Designing an antibody against a PRC-barrel protein

The surface this antibody covers is a patch of beta strands and neighboring loops on a PRC-barrel domain-containing protein from Nitrososphaerota. Hydrophobic side chains lie along the strands, with arginines nearby.

Target sequence: MQSSSEPAVLRWDRVIHKGVRTKDGMPLGNIASEEQDSIVVLGTRSRIYKIPKSRVESFDGSQVLVDIPAQEMGSYRV

Starting antibody Fv: VH: QVQLVQSGAEVKKPGASVKVSCKAFGYTFTNHVIHWVRQAPGQGLEWVGWIIAFIGTTNYAQKFQGRVTMTRDTSISTAYMELSRLRSDDTAVYYCARFISDPDEKDIWGQGTMVTVSS VL: DIQMTQSPSSVSASVGDRVTIACRASESISSNLNWYQQRPGKAPQLLIYAASSLESGVPSRFSGSGSGTDFTLTINSLQPEDFATYYCQQDSFSTHTFGGGTKLEIK

Computed backbone of the complex, before any changes:
């Protein structure tokens, strides 16, 4: 019920180029673009991830934190 | 099998533009990033930028911002780099490349396109 | 854009020698550093990715080490075909900066 409902990000255009960290703190890459329901992240070695905006936990102006552990990021690869 | 094939050499005058093509064979073009790297005669490698094939989003090295445009046509698995307002120090070999993403993949480089800018 | 500094800019060595090439990043790049070999007239070829992982088909005399800002490429028992220019490249950020290169000349 609750109230998980406050958006983690008020303005998605402000996250472009910002870093992304996994739930366990590993740097994943940088946001290349945002779409209606997802962000596209370019990681090391040109890996491309498409991550639902619903999995973004927070944005502190510098980095986006996603609620996905590093070992699960393979399921979000393009 | 897997390869990137680039368009042929170009000779241009200062102030003109050039558009180099890079056609992908043997892999799913839309799953990858295409990078562009140039090398002036006798000089080192210089990264120009990348394009993410499926969405068309780009990022350019600061030095080229405002003069370079990277595009792609997914229906023919082809990436393009256009450089405008050419000057003599843009003379270089321009490579497209797909860098390795996973251990079972290989770095793939095009054969290079010589662009000569002279009056 | 992050700066990548290689040293030395050139080195001359004999077949059988051990050669070490250094690369320094202006900011920490963790282990996100690649090494490329470029023979004259050819496109670059990847030797090492993720600082120390050897690309398939690359001879074991090549090795890489380092993390953070300081990295090395080592060639043990130099062979005549190792005459080339070597570049480091970072891929930790949205841009993918190359070092200035190290030309290896065989005596």
């Amino acid at each position: 019920m609750q109230s998980s409902s406050e958006p983690a990000v008020l303005r998605w255009d402000r996250v472009i180029h910002k870093g992304v960290r996994t739930k366990d703190g590993m740097p994943l890459g940088n946001i290349a673009s945002e779409e209606q329901d997802s962000i596209v992240v370019l990681g090391t070695r040109s890996r491309i991830y498409k991550i639902p905006k619903s999995r973004v936990e927070s944005f502190d102006g510098s980095q986006v934190l996603v609620d996905i552990p590093a070992q699960e990021m393979g399921s979000y690869r393009v | 099998q897997v390869q990137l094939v680039q368009s042929g050499a170009e000779v241009k005058k200062p102030g003109a533009s050039v558009k180099v093509s890079c056609k992908a064979f043997g892999y799913t073009f839309t799953n990858h990033v295409i990078h562009w790297v140039r090398q002036a005669p006798g000089q080192g490698l210089e990264w120009v930028g990348w394009i993410i094939a499926f969405i068309g989003t780009t990022n350019y090295a600061q030095k080229f911002q405002g003069r370079v445009t990277m595009t792609r046509d997914t229906s023919i698995s082809t990436a393009y780099m256009e450089l405008s307002r050419l000057r003599s120090d843009d003379t270089a070999v321009y490579y497209c490349a797909r860098f390795i993403s996973d251990p079972d993949e290989k770095d793939i480089w095009g054969q290079g396109t010589m662009v000569t800018v002279s009056s | 854009d992050i700066q990548m500094t290689q040293s030395p800019s050139s080195v001359s060595a004999s077949v059988g020698d051990r050669v070490t090439i250094a690369c320094r990043a202006s900011e920490s790049i963790s282990s996100n550093l690649n090494w490329y070999q470029q023979r004259p007239g050819k496109a670059p070829q990847l030797l090492i990715y993720a600082a120390s992982s050897l690309e398939s088909g690359v001879p074991s005399r090549f090795s890489g080490s380092g993390s953070g800002t300081d990295f090395t490429l080592t060639i043990n028992s130099l062979q005549p075909e190792d005459f080339a220019t070597y570049y480091c490249q970072q891929d930790s950020f949205s841009t993918h900066t190359f070092g200035g290169g190290t030309k290896l000349e065989i005596k």

Numbering runs sequentially along each chain, without an antibody scheme, and antibody residues are marked heavy-chain or light-chain. Every structure and every effect on binding here is computed, reflecting a prediction model's judgment of the interface and no measurement. Each variant is built on the best design so far, the incumbent, and compared with it.

Q: Heavy-chain N31 grazes target I48 and V78, while heavy-chain V33 rests against target S46 and I48. What happens with N31->Y and V33->L, both in CDR-H1?

A: Predicted binding is far weaker, and the starting design stays. The model cannot place this variant reliably. Larger side chains may crowd the interface, but neither change can be blamed alone.

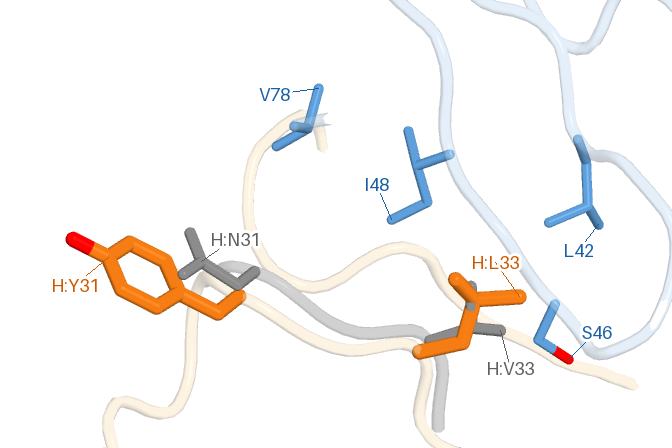
Heavy-chain V33->L and N31->Y are overlaid on the earlier pose near target L42, S46, I48 and V78, with old side chains gray, new ones orange and target residues blue. These views use one predicted model apiece and draw its polar contacts as dashes; the discussion ignores those that don't recur across predictions.

Q: The backbone of heavy-chain S101, in CDR-H3, hydrogen bonds to target R47. How does heavy-chain S101->E fare alongside heavy-chain V33->Y, which replaces the valine beside target S46 and I48?

A: The calculation strongly disfavors the pair, and no dependable binding geometry emerges. Glutamate near arginine sounds attractive, but either it or the bulky tyrosine may fit poorly.

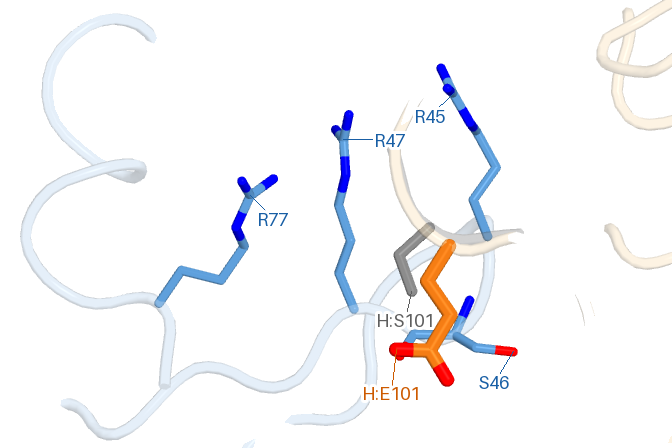
Heavy-chain S101->E is shown with target R45, S46, R47 and R77.

Q: Heavy-chain I100 in CDR-H3 hydrogen bonds through its backbone to target R45, and light-chain N32 in CDR-L1 leans on target T44. What do I100->D and N32->R do?

A: This variant outperforms the start by a wide margin in silico and becomes the incumbent. The new arginine keeps the T44 contact and hydrogen bonds to the backbone of target L28. The aspartate only brushes target R45, but that arginine gains a salt bridge to heavy-chain D107 and contact with light-chain L46. Better seating of R45 may explain the gain, though this pair alone cannot show which change matters.

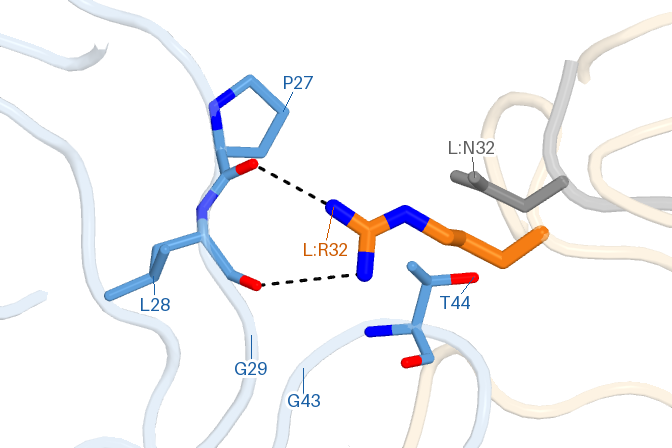
Light-chain N32->R is shown near target L28, G29 and T44.

Q: Heavy-chain D100 lightly touches target R45, as light-chain F93 in CDR-L3 does target N30. What about D100->W with F93->Q?

A: Together they are expected to hurt. Tryptophan lies against R45 and glutamine still only skims N30, while heavy-chain V33 loses contact with target L42. The large ring may nudge the interface out of position.

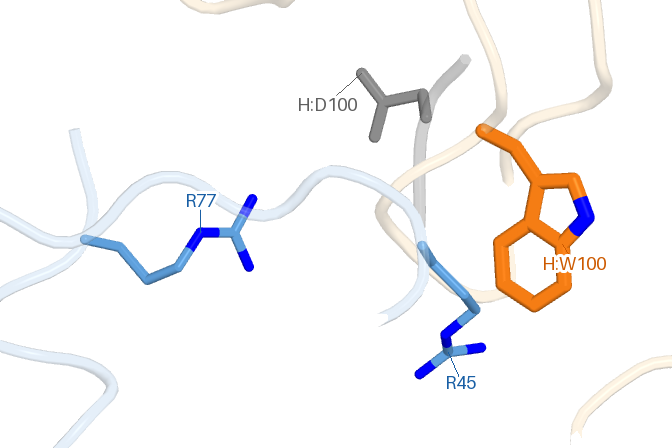
Heavy-chain D100->W appears with target R45 and R77.

Q: Heavy-chain F54 in CDR-H2 covers target V40 and V78, and heavy-chain S101 contacts target R45 and hydrogen bonds to R47. What follows from F54->I and S101->F?

A: By the model, this variant is much less likely to bind. The new phenylalanine reaches target R45, R47 and R77, but the isoleucine keeps only a faint touch on V78, and heavy-chain D102 loses its salt bridge to R77. Lost hydrophobic cover and charge pairing plausibly outweigh the additions.

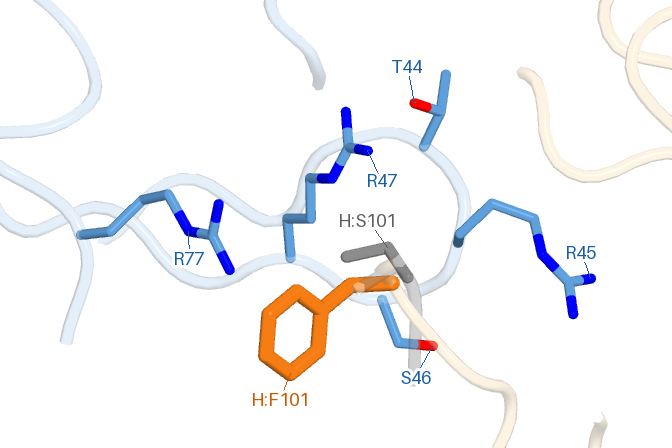
Heavy-chain S101->F is drawn among target R45, R47 and R77.

Q: Light-chain R32 contacts target L28 and T44, while light-chain D91 in CDR-L3 hydrogen bonds to the backbone of target R45. How do R32->N and D91->E compare?

A: Predicted binding is about the same, so the incumbent stays. Glutamate preserves the backbone bond, and asparagine finds no lasting partner. The light-chain arginine's contacts may be dispensable, or the changes may offset each other.

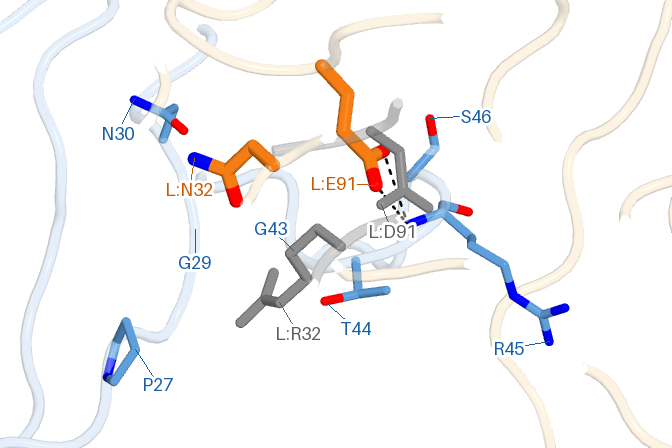
Light-chain D91->E and R32->N are shown near target N30, T44 and R45.

Q: Heavy-chain F99 in CDR-H3 makes only glancing contact with target R45 and S46. What does F99->E do?

A: The calculation has no clear preference, and the change is not kept. Glutamate forms a salt bridge with R45 and hydrogen bonds to S46, yet light-chain D91 loses its bond to the R45 backbone. That loss, plus the cost of stripping water from a charge, may cancel the gains.

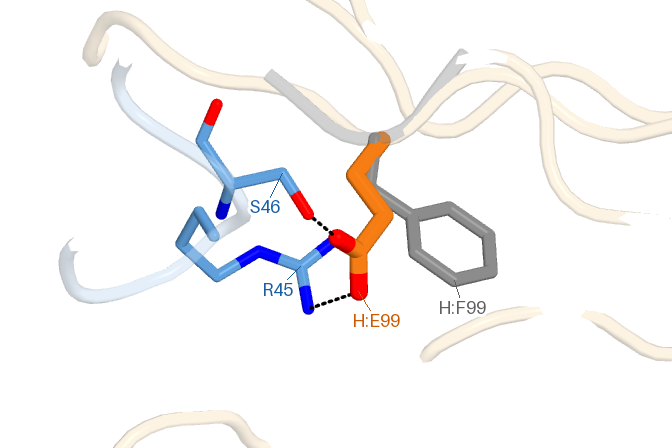
Heavy-chain F99->E appears beside target R45 and S46.

Q: Heavy-chain D102 in CDR-H3 forms salt bridges with target R47 and R77, and light-chain D91 bonds to the target's R45 backbone. What comes of D102->Y with D91->N?

A: The variant underperforms badly in silico, with no trustworthy placement on the target. Removing two acids that face an arginine-rich surface is a likely cause, though their separate roles are unresolved.

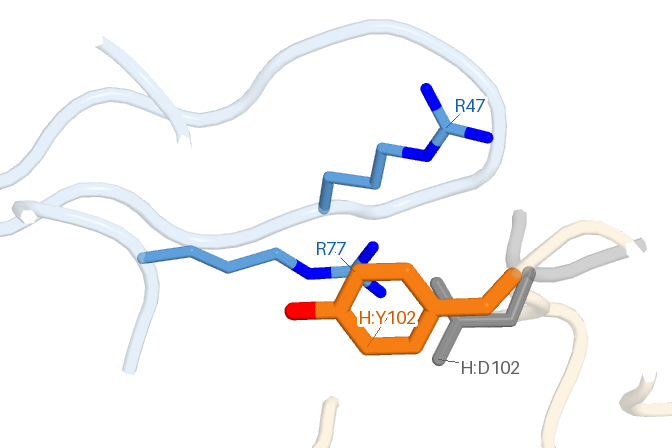
Heavy-chain D102->Y is shown with target R47 and R77.

Q: Heavy-chain D100 grazes target R45, and light-chain R32 meets target L28 and T44. What if the changes are D100->V and R32->N?

A: The model sees a near tie, and the incumbent holds. Valine's backbone hydrogen bonds to R45, and asparagine touches T44. This variant differs from the start only by valine replacing isoleucine at heavy-chain 100, so the earlier predicted gain seems not to need a charge there. A slightly smaller side chain may be enough.

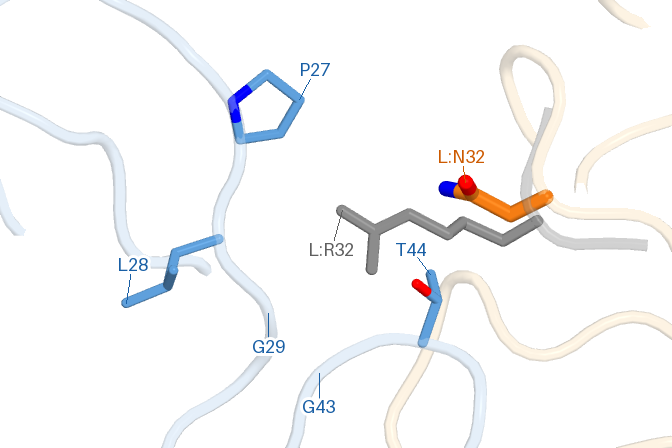
Light-chain R32->N is drawn near target L28, G43 and T44.

Q: Heavy-chain N59 in CDR-H2 just reaches target H17, and light-chain Q89 in CDR-L3 just reaches target R45. How do N59->S and Q89->K fare?

A: They are heavily disfavored by the calculation. Neither new residue holds a target contact, and target R45 trades heavy-chain D107 and light-chain L46 for light-chain E55. One reading is that lysine's positive charge pushes the arginine from its seat, although the serine may contribute.

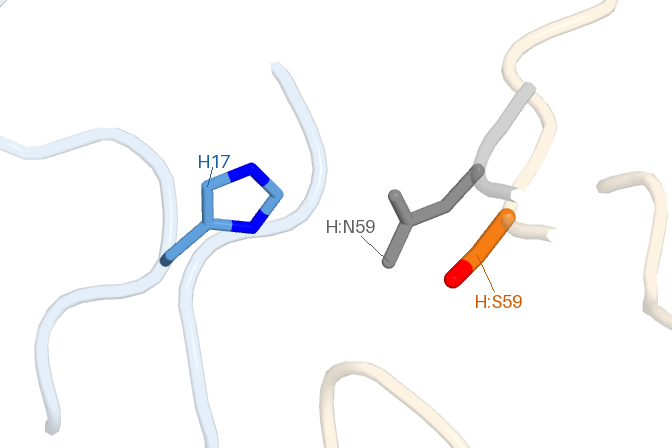
Heavy-chain N59->S appears with target H17.

Q: Heavy-chain V33 nestles among target L42, S46 and I48. What is the effect of V33->D alone?

A: Predicted binding is much weaker, and the model settles on no reliable complex. A charge is probably costly to bury against leucine and isoleucine. Along with the paired leucine and tyrosine changes at this position, this suggests a site suited to a small hydrophobic residue.

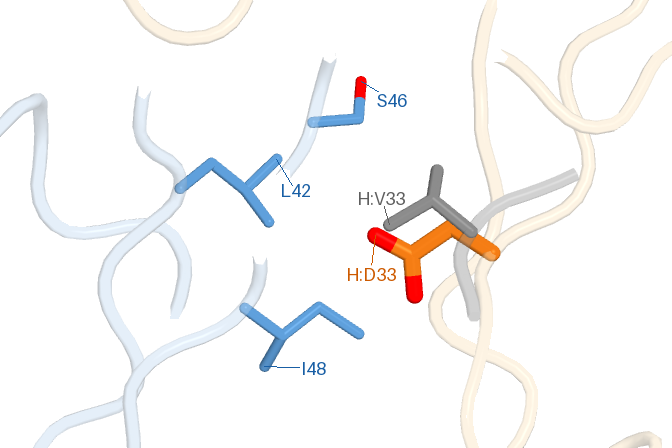
Heavy-chain V33->D is overlaid on the earlier pose beside target L42, S46 and I48.

Q: Light-chain R32 bonds to the backbone of target L28 and lies against T44. What does R32->N do by itself?

A: It makes little difference in silico, and arginine is retained. Asparagine keeps the T44 contact without the L28 bond. That points to heavy-chain I100->D as the main source of the predicted gain when it arrived with the arginine.

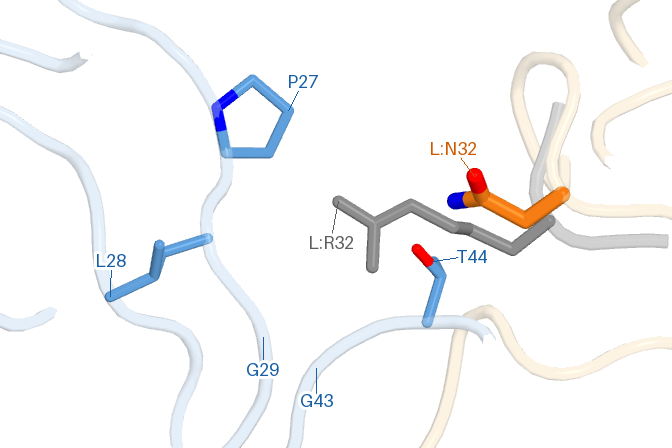
Light-chain R32->N is shown with target P27, L28 and T44.

Q: Light-chain S94 in CDR-L3 touches target H17 and hydrogen bonds to it. What happens with S94->L?

A: The change is favored by the calculation and joins the incumbent. Leucine gives up the hydrogen bond but spreads across target H17, N30, A32 and L42, while light-chain H96 gains a hydrogen bond to target S46. Covering this partly hydrophobic strand surface is probably worth more than serine's polar contact.

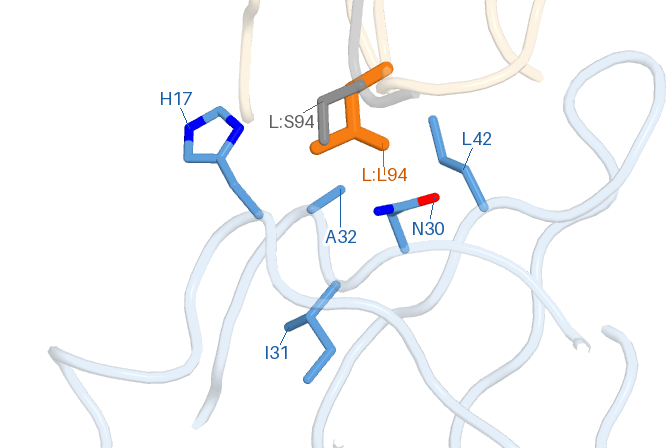
Light-chain S94->L is drawn with target H17, N30, A32 and L42.

Q: Heavy-chain I55 in CDR-H2 rests on target E35, and heavy-chain S101 touches target R45 while its backbone bonds to R47. What about I55->R with S101->D?

A: The pair is expected to hurt considerably. Both new charges find salt bridges, arginine with E35 and aspartate with R47. However, the backbone bond to R47 disappears, as do hydrogen bonds from heavy-chain T57 to target S33 and light-chain H96 to target S46. Matching charges may not repay a disturbed fit.

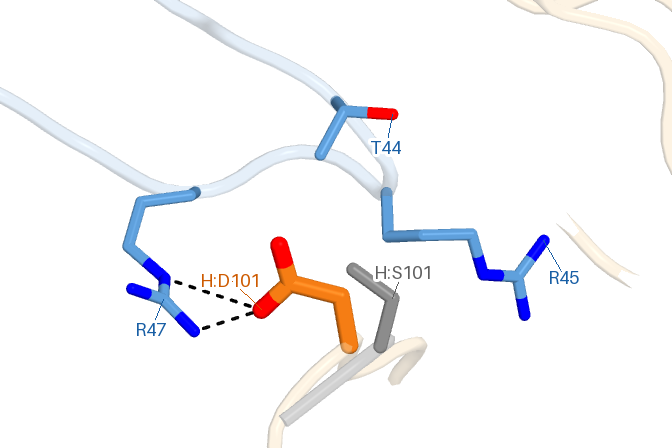
Heavy-chain S101->D appears near target T44, R45 and R47.

Q: Heavy-chain K106 in CDR-H3 has no persistent target contact, and light-chain D91 bonds to the backbone of target R45. What do K106->G and D91->E bring?

A: Predicted binding is stronger, and both changes carry forward. The longer glutamate keeps the backbone bond, lies against target T44 and R45, and adds a salt bridge to R45. Glycine makes no stable contact, but removing lysine could ease charge repulsion or let the loop relax. Light-chain D91->E was earlier part of a neutral pair, so it cannot take sole credit.

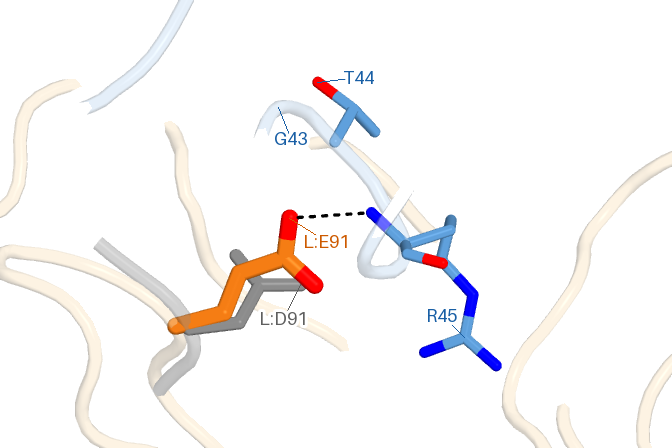
Light-chain D91->E is shown beside target G43, T44 and R45.

Q: Heavy-chain H35 in CDR-H1 hydrogen bonds to target S46. How does H35->Y fare?

A: It underperforms the incumbent in silico. Tyrosine still bonds to S46, but heavy-chain V33 loses target L42 and S46, and heavy-chain W50 loses target A32. The bigger ring seems to prop its neighbors away from the strands.

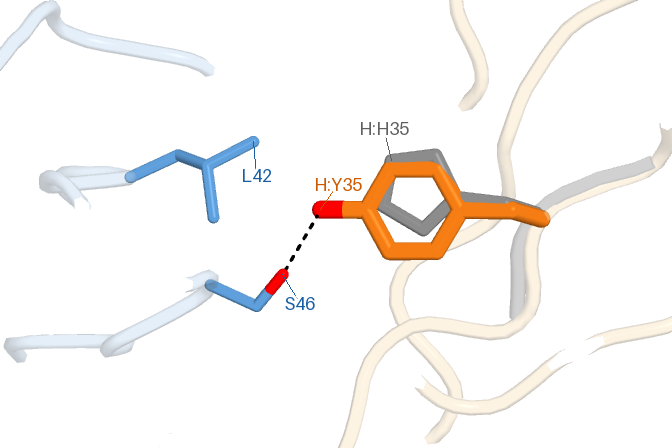
Heavy-chain H35->Y appears with target L42 and S46.

The best design overall carries heavy-chain I100->D and K106->G with light-chain N32->R, D91->E and S94->L. Its interface is modelled with confidence, and its predicted binding is far stronger than that of the start.

Final design: VH: QVQLVQSGAEVKKPGASVKVSCKAFGYTFTNHVIHWVRQAPGQGLEWVGWIIAFIGTTNYAQKFQGRVTMTRDTSISTAYMELSRLRSDDTAVYYCARFDSDPDEGDIWGQGTMVTVSS VL: DIQMTQSPSSVSASVGDRVTIACRASESISSRLNWYQQRPGKAPQLLIYAASSLESGVPSRFSGSGSGTDFTLTINSLQPEDFATYYCQQESFLTHTFGGGTKLEIK

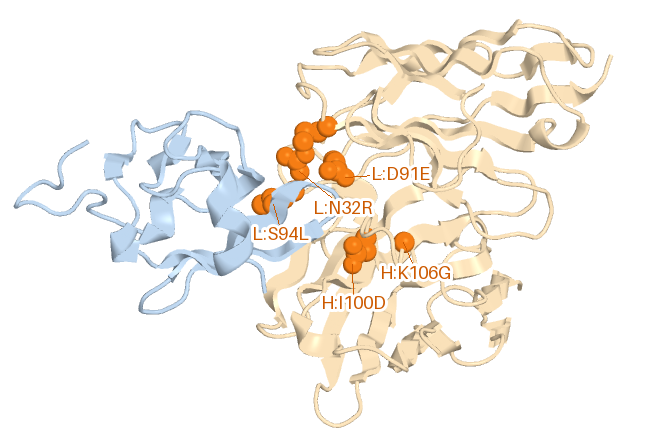
The whole final complex shows the target in pale blue and the antibody in pale orange, with side chains that differ from the start as orange spheres.

The predictions favor a binder that meets this target's arginines with well-placed acids. In the final model, heavy-chain D107 and light-chain E91 pair with target R45, while heavy-chain D100 and D102 pair with target R77. Modest size may matter more than charge at heavy-chain 100, where valine does about as well. Heavy-chain S101 offers target R47 a small hydrogen-bonding partner, and every variant replacing it is disfavored, though always alongside another change.

On the strands, the predictions favor closely fitted hydrophobic side chains: heavy-chain V33 against target L42 and I48, aromatic heavy-chain W50 and F54 over target A32, L42 and V40, and light-chain L94 spanning target H17 to L42. Heavy-chain H35 supplies a compact hydrogen bond to target S46. They argue against charge at heavy-chain 33 and extra bulk at heavy-chain 35. More tentatively, they discourage bulk at heavy-chain 33 or 100, positive charge near target R45, removing the acids that face the arginines, and adding salt bridges at the expense of the existing fit.